# Reading the interface between a minibinder and a pyridoxamine 5'-phosphate oxidase putative domain

The starting design was a 65-residue minibinder with three strands and a helix, modelled against a Hyphomicrobiales protein containing a putative pyridoxamine 5'-phosphate oxidase domain.

Target sequence: MTDGGNPASDQDGSAPSNRSAHDLLPSDLVALAQGGVSVVIGCCDRHGNPLSGIGLGARIDPAGCIRVFAKRATNAPLLAAIAEGARVAVTFSRAIDHASFQVKAHGAGVRDADPGDHPEILRQCMVFRDELIEIGLPPQVANSWVNADMADVVAISFRPCQAFMQTPGPGAGAPVSVP

Starting binder sequence: MRILGYSIVDVDDGDIRFIVIIIVDDNNDIKLVIKPIDEDEDEEIREELAEDREEVARRLLEKKR

The binder's first strand formed backbone hydrogen bonds with target Q102, K104 and Q166. Its sheet laid mostly hydrophobic side chains across a target surface running from C44 through V40 to V141 and W145, while its helix reached target H98 and P168.

All structures and effects described here were computed, and none was confirmed by experiment. Each mutant was built on, and compared with, the current lead, meaning the best design up to that point.

## V11F

V11F was predicted to strengthen binding greatly. In the binder's first strand, valine had reached only target C44, whereas phenylalanine also met C43, R87 and V88. The larger ring probably covered surface that valine left exposed. This mutant became the current lead.

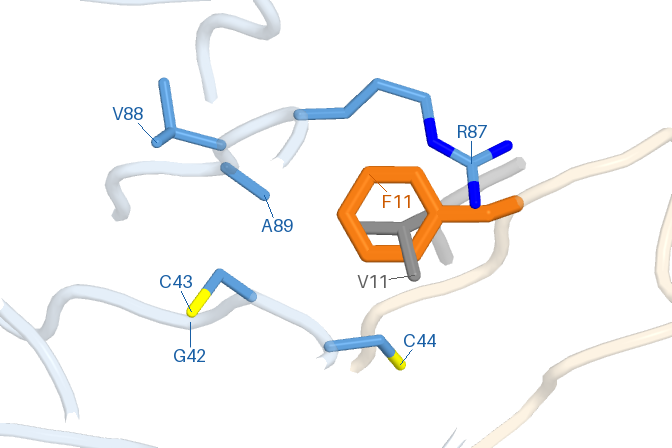
V11F beside target C43, C44, R87 and V88, with the old side chain gray, the new one orange and target residues blue. Each close-up shows one of several predicted models, with close polar atoms joined by dashes; the text follows the consensus of the predictions, so the two can differ.

## R46E+R53K

With R46E+R53K, the modelled interface deteriorated. In the binder's helix, R46 had rested against target A172, which glutamate only grazed. K53 stayed against target H98 but lost arginine's hydrogen bond to it, perhaps because lysine offers fewer bonding geometries. Either substitution could have been responsible, and neither was kept.

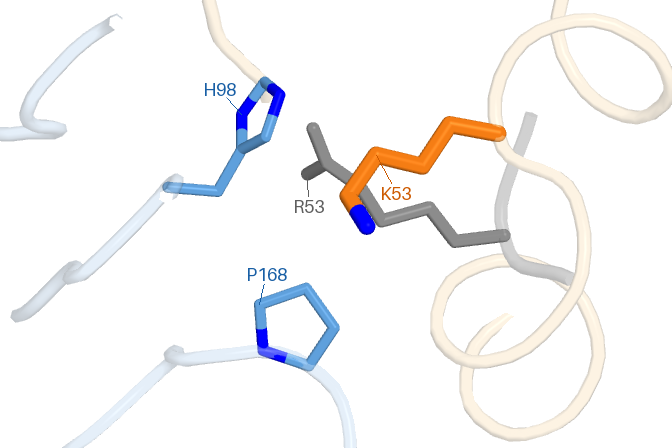
R53K with target H98 and P168.

## I8F+F11I

I8F+F11I was predicted to bind far worse, and was dropped. Binder F8 preserved the backbone hydrogen bonds to target Q102 and Q166 and added side-chain contact with Q166. Binder I11 retained target C43 and C44 but gave up R87 and V88. Losing the ring's reach was the likelier cause, although the two substitutions were not separated.

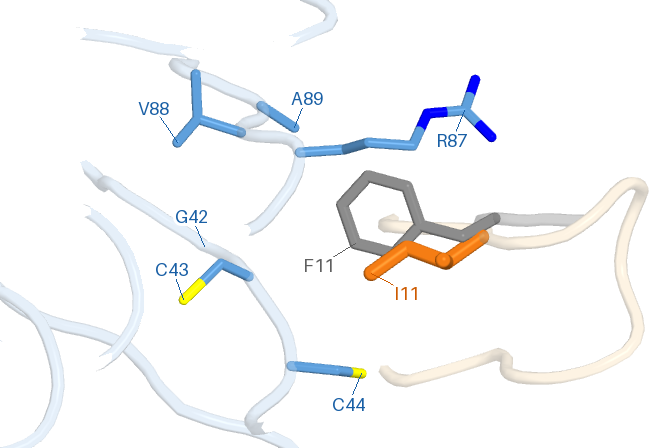
F11I near target C43, C44, R87 and V88.

## L4I+Y6H

The modelled interface improved with L4I+Y6H, both in the binder's first strand. Isoleucine, which branches closer to the backbone than leucine, kept target W145 and exchanged L137 for F128 and L132. Y6 had only brushed target Q166 and P168, while histidine hydrogen-bonded to the Q166 backbone and settled against P168. Both substitutions entered the current lead.

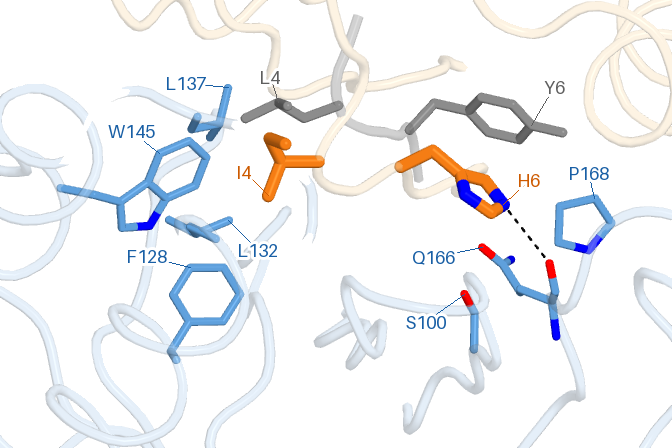
L4I and Y6H among target F128, L132, L137, W145, Q166 and P168.

## V56T

V56T was predicted to destabilize the complex. Neither valine nor the similarly shaped but more polar threonine made lasting contact with the target from this position in the binder's helix, so the contacts offered no explanation. The current lead kept valine.

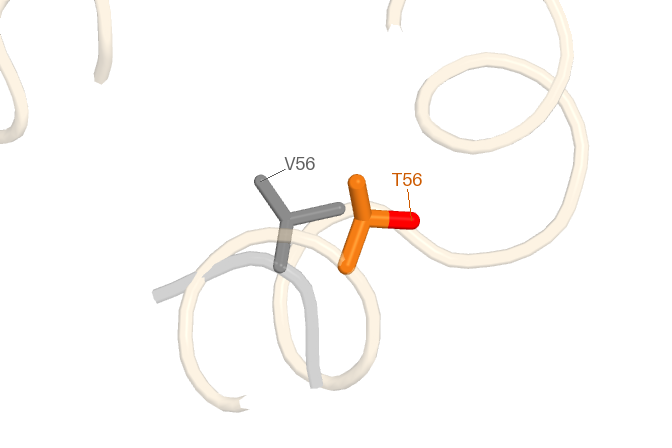
V56T, with no target residue close enough to be drawn.

## S7V+I34A

S7V+I34A was predicted to diminish binding. Binder V7 still lay against target V40 and T91, but without serine's hydroxyl it could not hydrogen-bond to T91 and Q102. In the third strand, shortening I34 kept target P50 and lost S52. The hydrogen bonds from binder R2 and H6 also disappeared, although D10 gained a salt bridge to target K104. The pair was discarded.

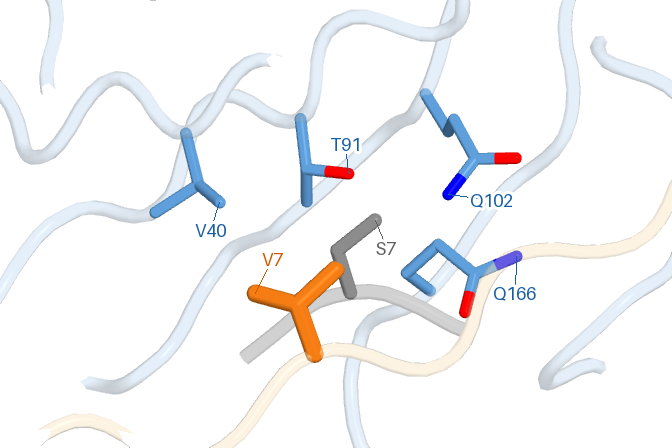
S7V beside target V40, T91 and Q102.

## V9H+F11W+L49H

The modelled interface deteriorated sharply with V9H+F11W+L49H. Binder W11 kept all of phenylalanine's partners and added target A89, but H9 made only glancing contacts where valine had sat against A89. In the helix, H49 lost leucine's contact with target P168, and binder H6 also came away from Q166 and P168. Replacing hydrophobic side chains with histidine may have cost more than the tryptophan did. None was carried forward.

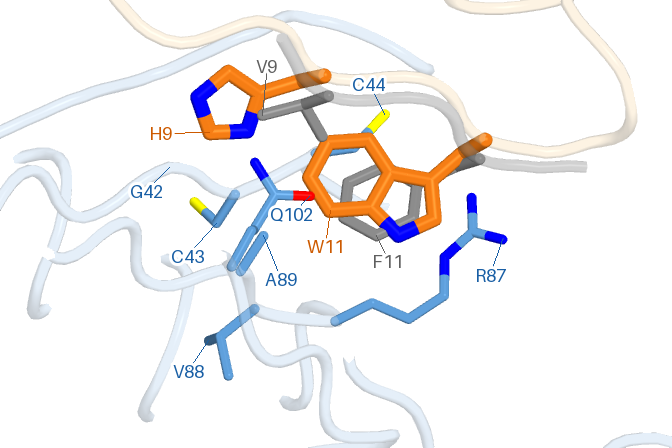
F11W and V9H near target C43, C44, R87, V88 and A89.

## I4L+I8Y+N28S

I4L+I8Y+N28S was predicted to weaken binding substantially, and was set aside. Binder L4 reached target L137 instead of F128 and formed a backbone hydrogen bond to S38. Y8 added contact with target Q166, while the shorter S28 in the third strand largely withdrew from target P138 and V141. The losses at F128 and V141 were plausible causes, but no substitution was isolated.

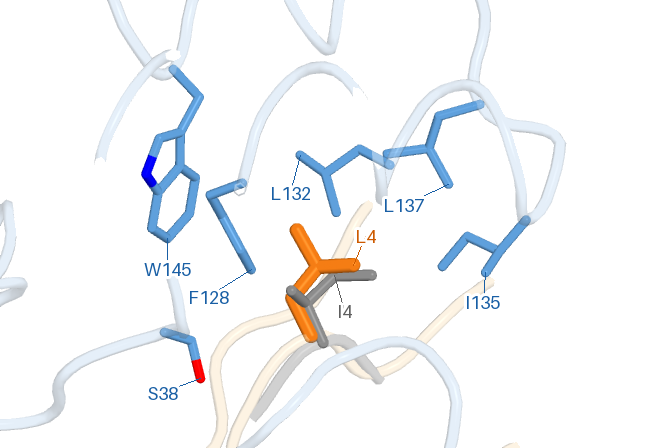
I4L among target S38, F128, L132, L137 and W145.

## I3V+D52A+V56T

I3V+D52A+V56T was predicted to stabilize the complex. Binder V3, like the isoleucine before it, only skimmed target H98, as A52 now did too. T56 nestled against target I96, H98 and I135 and hydrogen-bonded to H98, and binder R53 gained hydrogen bonds to the backbones of target D97 and P168. Binder R46 and A50 loosened from the target.

Since V56T alone had been unfavorable, its role evidently depended on its companions. Trimming binder I3 and removing the charge of D52 may have let the helix settle differently. All three joined the current lead.

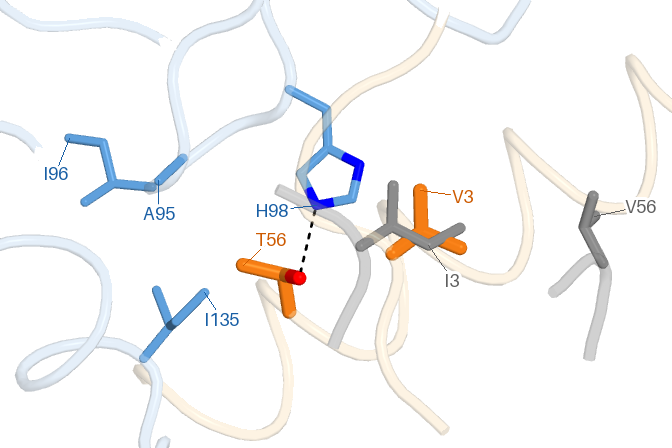
V56T and I3V near target I96, H98 and I135, with the old binder laid onto the new pose.

## R2Y+R53D

R2Y+R53D was predicted to bind much worse. Binder Y2 stayed against target L137, with its hydrogen bond moving from the backbone of I135 to that of G136. D53 lost all of arginine's contacts with target D97, H98 and P168. A short, acidic side chain cannot donate hydrogen bonds to backbone carbonyls and might be repelled by D97, making it the stronger suspect. Both arginines stayed.

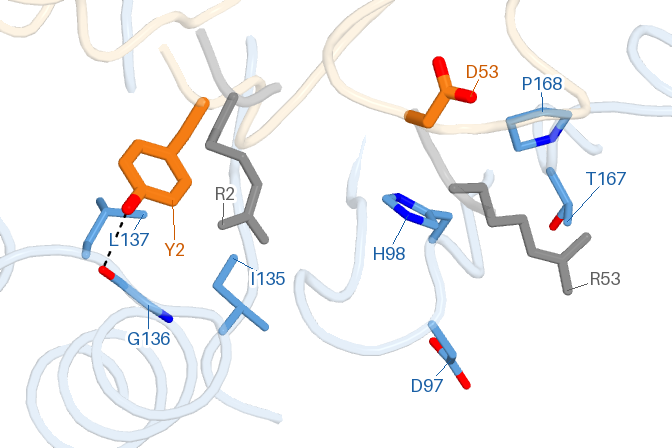
R2Y and R53D with target D97, H98, I135, G136, L137 and P168.

## I8L+L60F

I8L+L60F left predicted binding about the same. Binder L8 maintained the backbone hydrogen bonds to target Q102 and Q166. In the helix, F60 met the same target residues as leucine, I96, E134 and I135, so the extra bulk found no new partner. The current lead was unchanged.

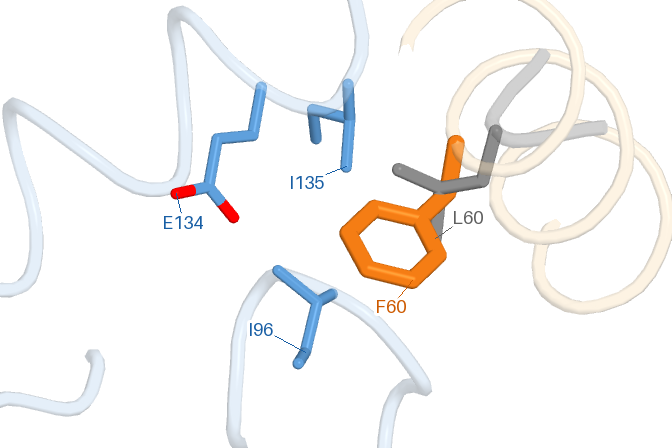
L60F against target I96, E134 and I135.

## I8V

The modelled interface was essentially unchanged by I8V, which was not adopted. Binder position 8 still held target Q102 and Q166 through its backbone, which probably explained why a slightly smaller side chain mattered so little.

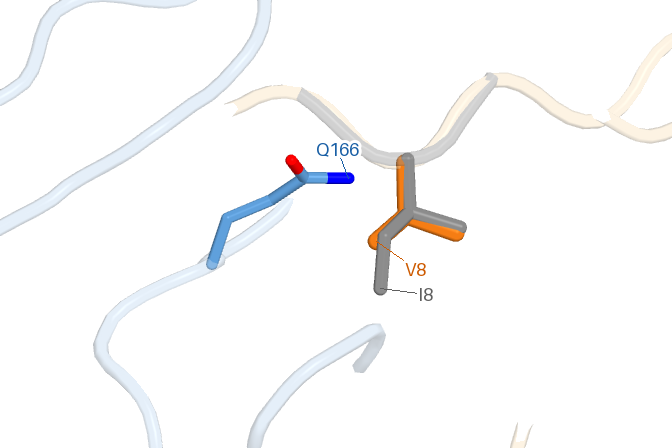
I8V beside target Q166.

## I8E+N28S+L32A

I8E+N28S+L32A was predicted to destabilize the complex severely. Binder E8 kept its backbone hydrogen bonds and touched target P7. In the third strand, S28 loosened from target V141, and A32 retained only a faint contact with S52 where leucine had covered S52, G53 and I54. Hollowing out this part of the interface was a likely cause, though the new charge could have contributed. The mutant was dropped.

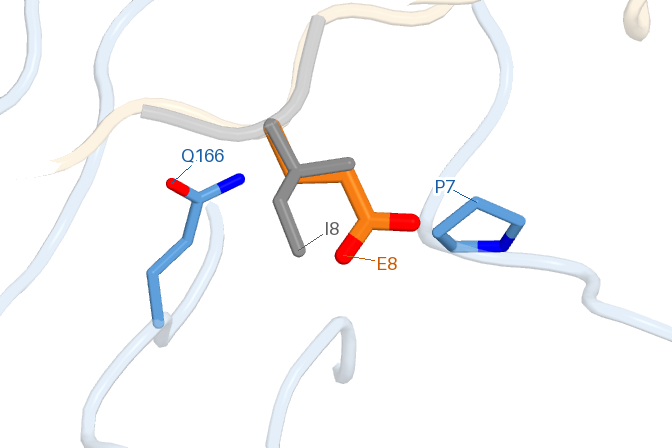
I8E with target P7 and Q166.

## I22V+R46P+A50L

I22V+R46P+A50L was predicted to weaken binding. In the binder's second strand, V22 kept target I54 but no longer reached V40 or W145. L50 gained contact with target P168. Position 46 was away from the target before and after, but proline can distort a helix, and binder R53 lost its hydrogen bond to target D97. Either thinner packing or a disturbed helix could explain the result. None was kept.

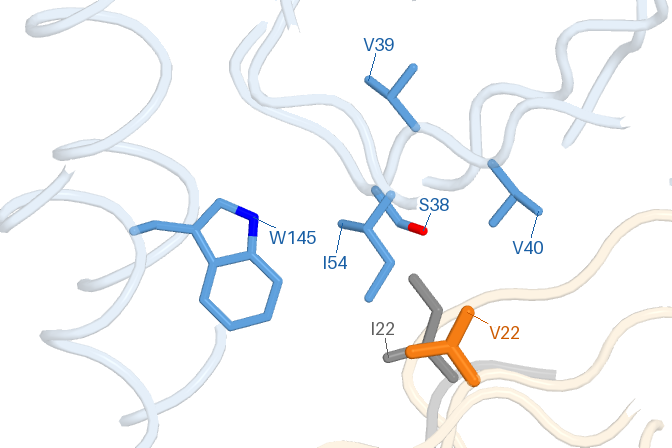
I22V near target V40, I54 and W145.

## A50E

A50E made little difference to predicted binding. Glutamate extended from the binder's helix to target P168 and G169, where alanine had just brushed P168. It formed no salt bridge or hydrogen bond, and the added contact alone apparently counted for little. Alanine remained.

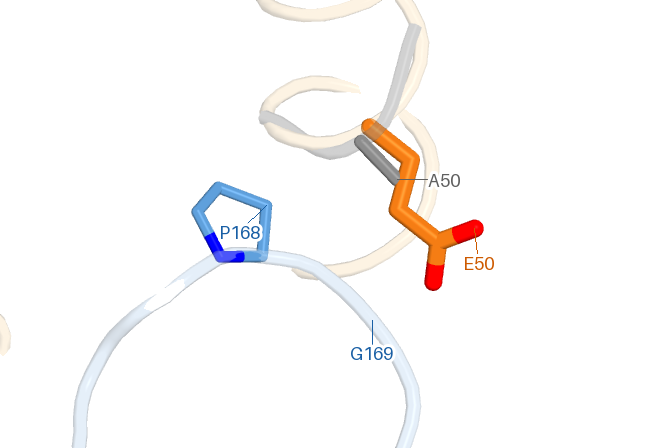
A50E beside target P168 and G169.

## H6Y

Restoring tyrosine with H6Y was predicted to diminish binding, so histidine stayed. Binder Y6 also hydrogen-bonded to the target Q166 backbone, and it lay against S100, Q166 and P168, so its own contacts did not explain the decline. Binder I4 lost target F128, hinting that the larger ring nudged the strand. The reversal suggested that histidine had contributed to the earlier gain from L4I+Y6H.

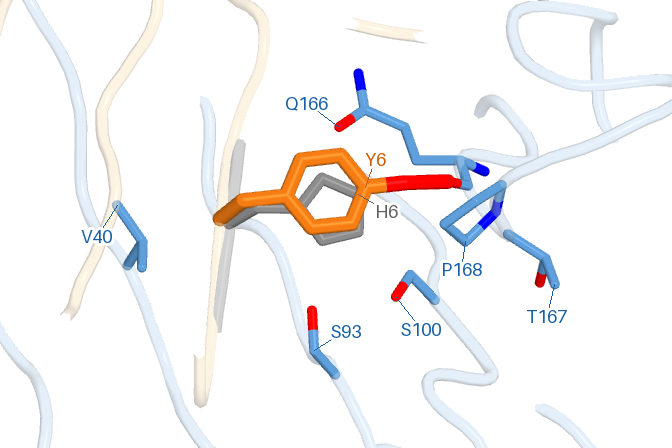
H6Y among target S100, Q166 and P168.

## L60Y+K63H

With L60Y+K63H, the modelled interface held about level. Near the end of the binder's helix, Y60 met target I96, E134 and I135 just as leucine had. H63 preserved lysine's hydrogen bond to the target I133 backbone and its contact with E134. This region seemed tolerant, and neither substitution was adopted.

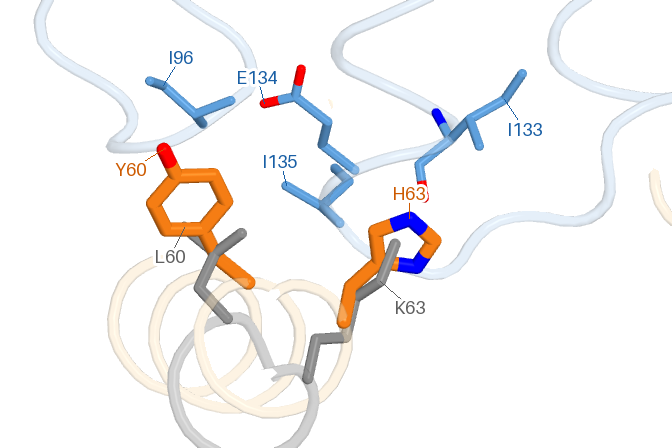
L60Y and K63H with target I96, I133, E134 and I135.

## The final design and what the target favors

The best design overall carried I3V+L4I+Y6H+V11F+D52A+V56T. It had a confidently modelled interface and was predicted to bind far better than the starting design.

Final binder sequence: MRVIGHSIVDFDDGDIRFIVIIIVDDNNDIKLVIKPIDEDEDEEIREELAEAREETARRLLEKKR

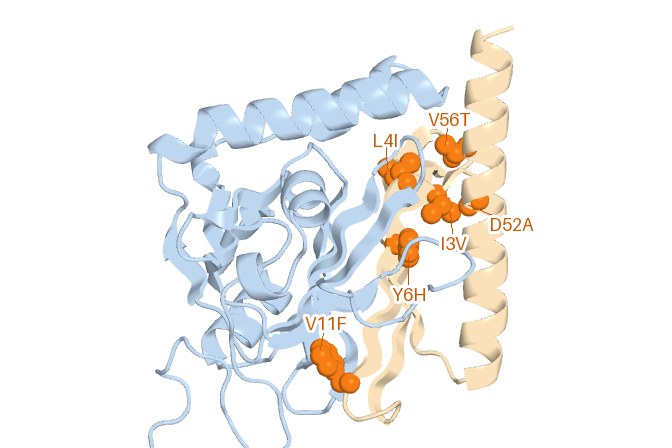
The final complex, with the target pale blue, the binder pale orange and the side chains that differ from the start as orange spheres.

The predictions favored a first strand anchored by backbone hydrogen bonds to target Q102, K104 and Q166. The clearest side-chain preferences were phenylalanine at binder position 11, against target C43, C44 and R87, and histidine over tyrosine at position 6, beside target Q166 and P168. Position 8 accepted isoleucine, leucine or valine, while aromatic or acidic residues there appeared only in much poorer combinations.

Evidence from combined substitutions also favored a hydroxyl at binder position 7 for target T91 and Q102, and hydrophobic side chains at 4, 22 and 32 to cover target F128, W145, V40 and I54. In the binder's helix, it favored arginine at 53 for the target D97 and P168 backbones. Threonine at 56 suited target H98, but only alongside I3V+D52A, and positions 50, 60 and 63 tolerated the alternatives in the neutral mutants.

The changes to avoid, as far as these predictions could tell, were shrinking the binder's side chains at 11, 22, 28, 32 or 34, putting histidine in place of V9 and L49, and replacing R53, especially with an acidic residue.